The target is a flavin reductase family protein from Gemmatimonadota.

Target sequence: MAVAPAVFRHVLGHLAGGVTVVTTRDDAGRHHGLTATAVCSVSLDPPLVLASLEREANTHGIIERSGVFALNFLADTEREVAVRFATTPDDKFQDLAVTTAHTGSPLLQGAVAWCDCVVVKSVEAGDHTVFIGRVEAAEVRRPEEPRPLVHYAGRWATLCD

Starting binder sequence: SDFDEIDVEEVLELVYKSYGEEGEELVEDVLEKFVEKYGSSKLAKKYALLFVQGAFSILINEGDISIKVFKRKIMEDYDDFSELLEEIIEEER

Computed backbone of the complex, before any changes:
Amino acid sequence: MAVAPAVFRHVLGHLAGGVTVVTTRDDAGRHHGLTATAVCSVSLDPPLVLASLEREANTHGIIERSGVFALNFLADTEREVAVRFATTPDDKFQDLAVTTAHTGSPLLQGAVAWCDCVVVKSVEAGDHTVFIGRVEAAEVRRPEEPRPLVHYAGRWATLCD
Amino acid sequence: SDFDEIDVEEVLELVYKSYGEEGEELVEDVLEKFVEKYGSSKLAKKYALLFVQGAFSILINEGDISIKVFKRKIMEDYDDFSELLEEIIEEER
């Protein structure tokens, strides 16, 4: 009836995705995050973005409880950061410099740009939740970085001249 | 430079960094199954590479998950690609 998961994943891999780390903090103030590409702008007024996150991801439940998240857009030189946040290691933030702005969600110092968000709506969509967040603060931190980290067809990619 | 080619070693390294030896062995075992069942034909190699692409995509787009969940996802991908490959082989008879 519906397309097989492998076909779906293969086809959607041809929608090039900028690699983002979605971060949050828990009730104790501990920092959490995961690598994702399913993010986009939603609205300018009010300023809204979304992140669509796997419900079985560790960080999903933390965002659900905290009601906050930040988007951290990675440069092509940050594959190691993307790998770190793609899994569930004990020390994702070890030796990573972070700052905070409005929500307490960690903002990765190495990120090209970031958006700090309060969740205003959550929509359950199959095996994911779409978190819609109002952007409380944002910055292009490293405007000199010309090349984003991209995922395409099961590979790392970037922009080419 | 190397952004436009599938690099099986790079994916295995990513899996190893993600889940250690257990994860790497899991992916390698599936690749061995492709070879054992379908041989080393050009078609079989194509589907093995699609599986590897899928494993990478899971980690980047559906990650921050336990190795148990990862195993379930890659085994589902293997089943799907095996089924498609079987259909092509049957049609070529």

All structures and outcomes here are computed predictions of the binding interface, not measurements.

## Mutant 1: L59V, D80V

Swapping in L59V and D80V renders the binder less potent in the prediction. On binder helix 4, V80 still rests against target A4 and A6, but its side chain cannot replace the aspartate's hydrogen bond to the A6 backbone. Binder position 59 only grazes the target either way, so the lost bond is a plausible cause, though not an isolated one.

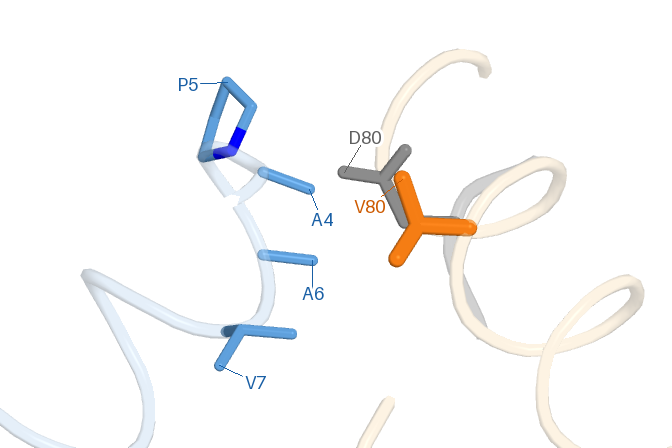
D80V, with the old side chain in gray, the new one in orange, and target A4, P5, A6 and V7 in blue. Only one of the repeated predictions is pictured each time, with dashes for its possible hydrogen bonds; the text goes by what most predictions agree on, which may be fewer bonds.

## Mutant 2: D64Y, R72Y

So, D64Y with R72Y versus the baseline: the mutant is predicted to bind far more weakly. In the baseline, the binder's loop residue D64 hydrogen-bonds to target N58, T59 and A86 and pairs with K92, while binder R72 pairs with target E56. Tyrosines can make neither salt bridge, but the mutant cannot be placed reliably on the target, so their contacts are unknown.

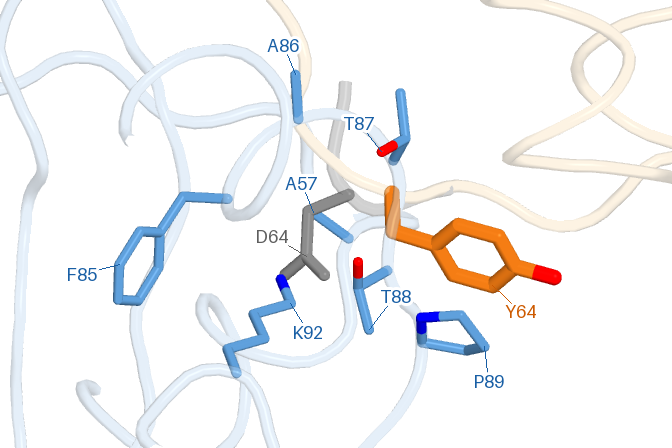
D64Y beside target A57, A86, T87 and K92.

## Mutant 3: I6E, S57Y

The I6E, S57Y mutant is a keeper, predicted to bind better, and becomes the baseline. On binder helix 3, S57 touches target R9 and hydrogen-bonds to H151. Tyrosine gives up that bond but spreads across target R9, L12 and G13, and this broader packing probably explains the gain. Binder E6 makes no lasting contact, though an indirect contribution is possible.

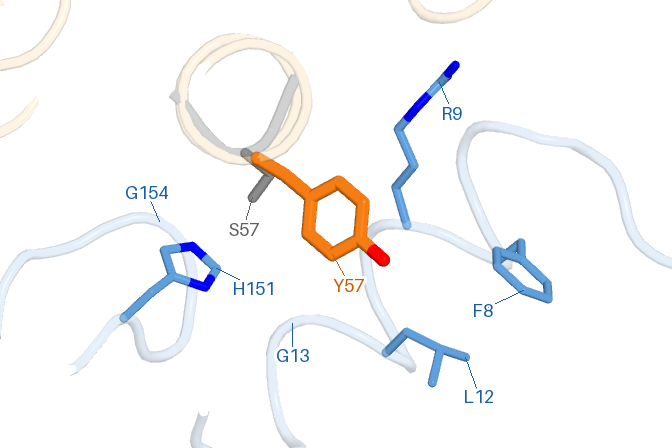
S57Y among target R9, L12, G13 and H151.

## Mutant 4: Y57E, D77W

In the Y57E, D77W mutant, modelled binding is far weaker than in the baseline. E57 reaches target H151 and the G154 backbone but abandons the patch the ring covered. W77 still lies against target A6 and R9, without the aspartate's salt bridge to that arginine. Both swaps loosen the hold on R9, and either could be responsible.

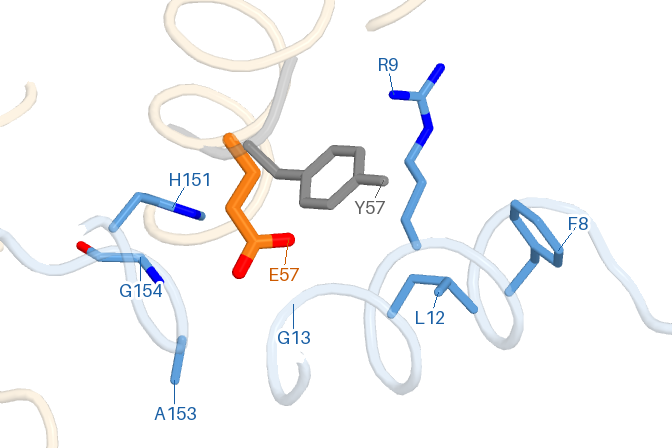
Y57E with target R9, L12, G13, H151 and G154.

## Mutant 5: Q53E, E62Y, D80E

Once Q53E, E62Y and D80E are introduced, the design becomes a weaker binder by prediction. E53 trades a hydrogen bond to the target's A153 backbone for one to H10. Y62 meets target H128 but forfeits the salt bridge to R9. E80 keeps its charge yet loses the bond to the target's A6 backbone, which hints that length matters there.

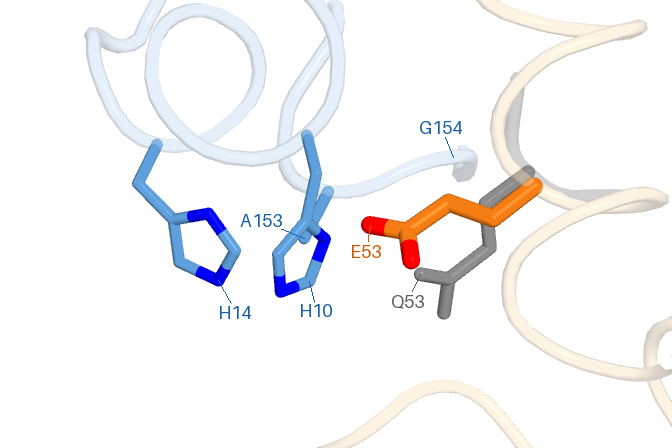
Q53E near target H10, A153 and G154.

## Mutant 6: K46Y, Y57T

Together, K46Y and Y57T lower the binder's predicted potency. Y46 merely brushes target H10. T57 recovers the serine's hydrogen bond to target H151 but no longer reaches L12 or G13, suggesting that filling this space is worth more than the bond.

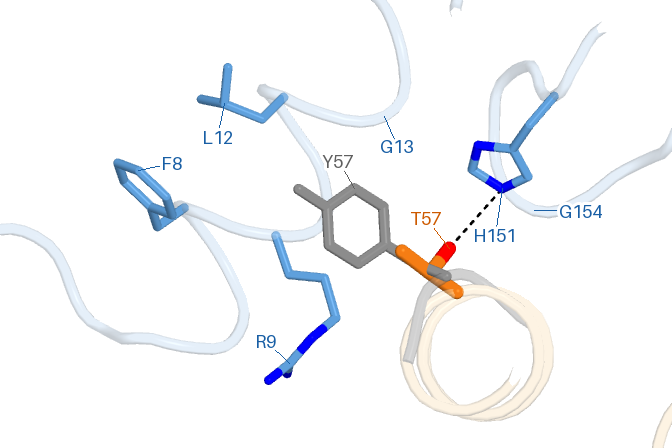
Y57T beside target R9, L12, G13 and H151.

## Mutant 7: L14M, E62M, K73R

Set L14M, E62M and K73R against the baseline, and computed binding is far weaker. M14 adds contact with target W156, and R73 pairs with target D127 as well as E54. However, M62 cannot pair with target R9, and binder Q53 loses its bond to the target's A153 backbone. Those losses may outweigh the additions.

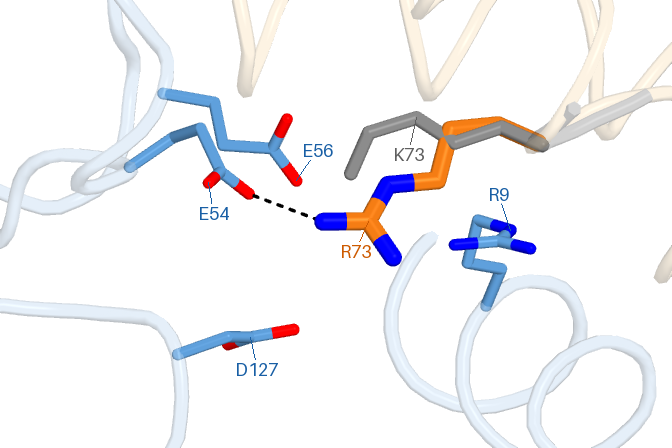
K73R among target R9, E54, E56 and D127.

## Mutant 8: K73D, D80I

The K73D, D80I mutant is one to drop, with much poorer predicted binding. Reversing the charge at binder position 73 removes the salt bridge to target E54. I80, like valine earlier, keeps the packing against target A4 and A6 without the backbone hydrogen bond. Helix 4 thus loses polar attachments at both sites, a likely source of the damage.

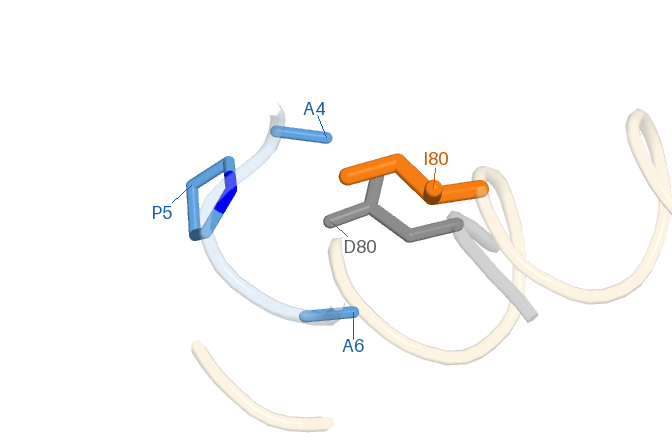
D80I next to target A4, P5 and A6.

## Mutant 9: F56Q, Y57V, D77I

With F56Q, Y57V and D77I, the modelled grip on the target is weaker than the baseline's. F56 lies against target H151, G154, R155 and W156; glutamine hydrogen-bonds to H151 and the G154 backbone but leaves the others. V57 retains only target R9, and I77 loses its salt bridge there. The new hydrogen bonds apparently do not repay the lost rings and charge.

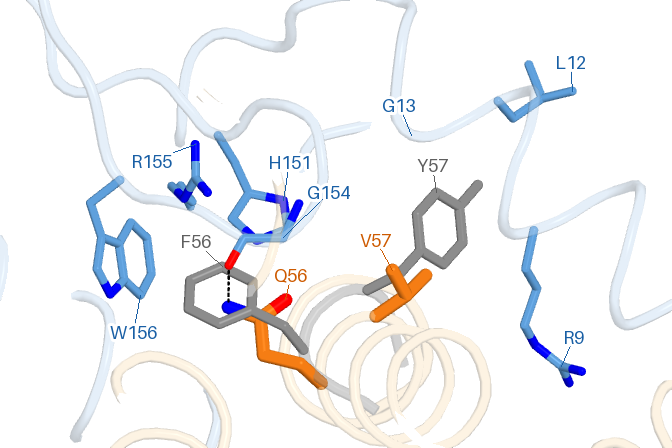
F56Q and Y57V with target R9, L12, H151, G154, R155 and W156.

## Mutant 10: S18Y, Y57N

Once S18Y and Y57N go in, the binder is expected to bind far more weakly. Y18 extends helix 1's contact from target T87 to V83 and R84. N57 touches target R9 and H151 but leaves L12 and G13 uncovered. That fits the earlier losses at position 57, although the bulk of Y18 could also cost something.

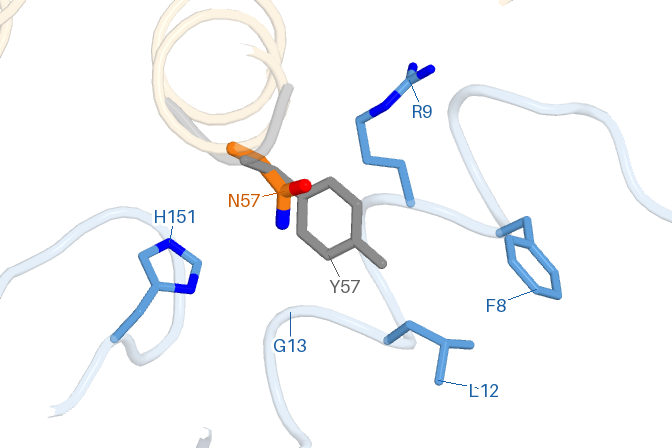
Y57N near target R9, L12, G13 and H151.

## Mutant 11: F3E, L14D, S18A

F3E, L14D and S18A render the binder more potent in the prediction, and all three helix 1 swaps join the baseline. D14 keeps the leucine's contact with target V83 and adds a hydrogen bond to W156, whose indole NH suits a carboxylate. A18 stays against target T87 and gains a backbone hydrogen bond to it, while binder L59 settles onto target A86. E3 gives up the phenylalanine's contact with target R155. The helix may seat better with smaller side chains, but no single swap can take the credit.

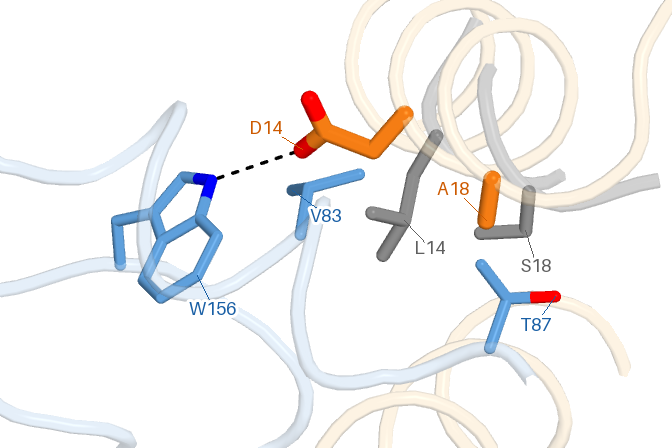
L14D and S18A facing target V83, T87 and W156.

## Mutant 12: L50I, G54S, D64G

So, L50I, G54S and D64G versus the new baseline: predicted binding is weaker. I50 keeps contact with target H10, and S54 only skims target A6 and R9. G64 still makes backbone hydrogen bonds, and nearby binder residues gain others, but the links to target T59 and K92 vanish. The missing carboxylate is the likeliest cause.

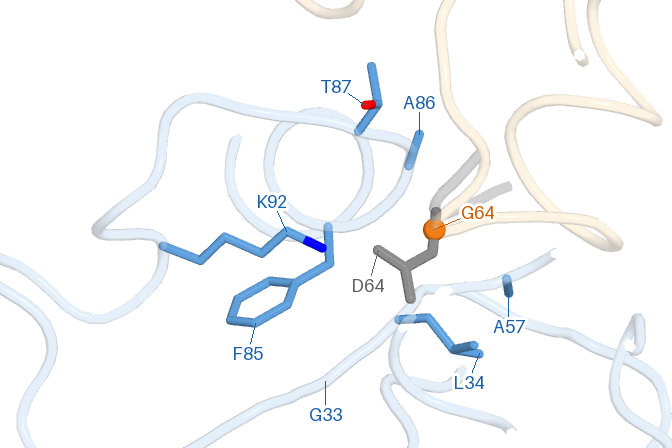
D64G among target L34, A57, F85, A86 and K92.

## Mutant 13: D14A, Q53N

The D14A, Q53N mutant shows no real gain or loss in predicted binding, so the baseline stays. N53 preserves the glutamine's bond to the target's A153 backbone and its contact with G154. A14 loses target W156 and hardly reaches V83. Unless the swaps offset each other, the D14 hydrogen bond is dispensable.

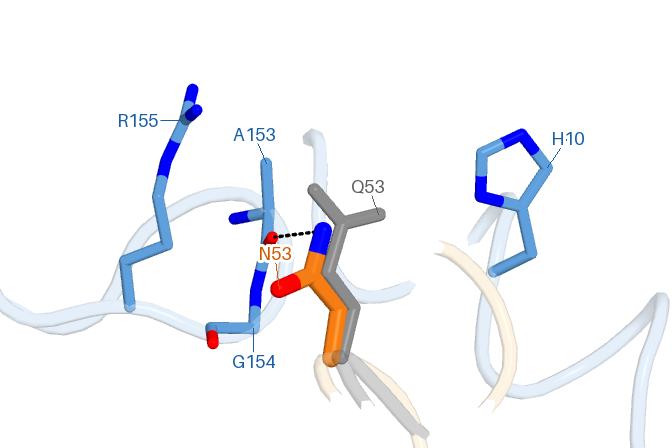
Q53N beside target H10, A153, G154 and R155.

## Mutant 14: Q53D, D64G

In the Q53D, D64G mutant, computed binding is far weaker than in the baseline. D53 hydrogen-bonds to target H10 and the G154 backbone instead of A153. This time G64 loses even its backbone bonds and makes only glancing contact. The looser loop, the acid at 53, or both may explain why this fares worse than mutant 12.

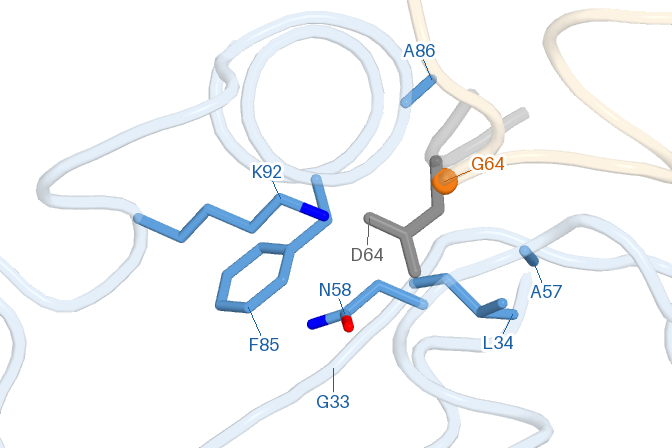
D64G with target L34, A57, N58, A86 and K92.

## Mutant 15: Y57F, K73M

Once Y57F and K73M are introduced, predicted affinity falls steeply. F57 still covers target R9, L12 and G13, losing only H151. M73 cannot pair with target E54, and the salt bridge from binder E62 to target R9 also disappears. The disrupted charge network seems the larger change, but a role for the tyrosine hydroxyl cannot be excluded.

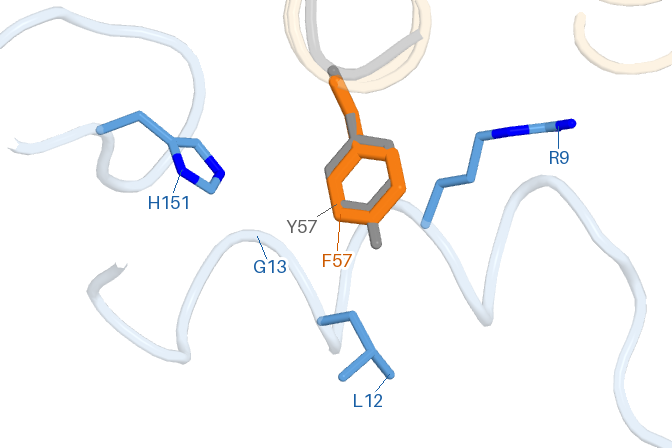
Y57F against target R9, L12, G13 and H151.

## Mutant 16: D14L, F81L

D14L and F81L leave the binder less potent as modelled. L81 touches target A6, as phenylalanine does. L14 keeps target V83 but loses W156, and the binder's A18 bond to target T87 and L59 contact with target A86 go too. Since alanine at 14 preserves those neighbouring contacts, leucine's bulk may be the trouble, though F81L could contribute.

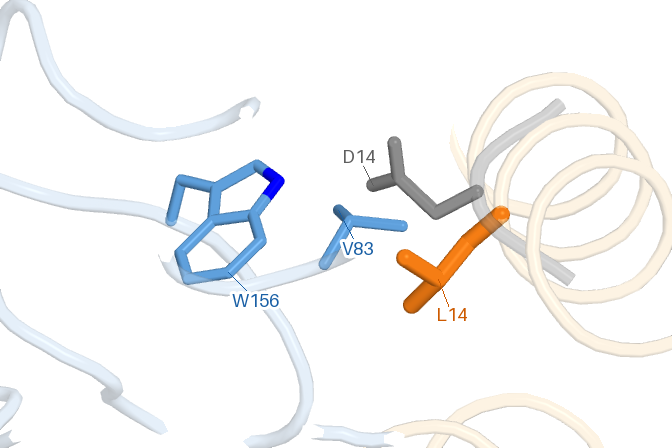
D14L beside target V83 and W156.

## What the target wants

The best design overall is mutant 11, which carries F3E, I6E, L14D, S18A and S57Y. It is predicted to bind better than the start, with a confidently modelled interface.

Final sequence: SDEDEEDVEEVLEDVYKAYGEEGEELVEDVLEKFVEKYGSSKLAKKYALLFVQGAFYILINEGDISIKVFKRKIMEDYDDFSELLEEIIEEER

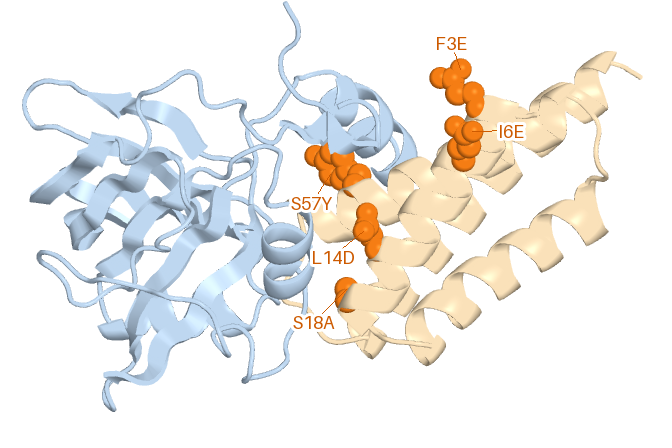
The final complex, with the target in pale blue, the binder in pale orange, and side chains that differ from the start as orange spheres.

Every mutant combines swaps, so preferences at single positions are inferences. On binder helix 3, the predictions favor aromatic rings: F56 against target H151 and G154 to W156, and Y57 across target R9, L12 and G13. At binder position 53 they favor a neutral amide that can donate a hydrogen bond to the target's A153 backbone.

In the binder's loop and helix 4, they favor matched charges: E62 and D77 for target R9, D64 for target K92 and T59, R72 for target E56, and K73 for target E54. A short aspartate at binder position 80 suits the target's A6 backbone. On helix 1, small side chains at 14 and 18 appear to fit best against target V83 and T87.

The predictions argue against removing the rings at binder positions 56 and 57, putting an acid at 53, or trading the charged anchors for glycine or hydrophobic bulk, even when new contacts appear elsewhere.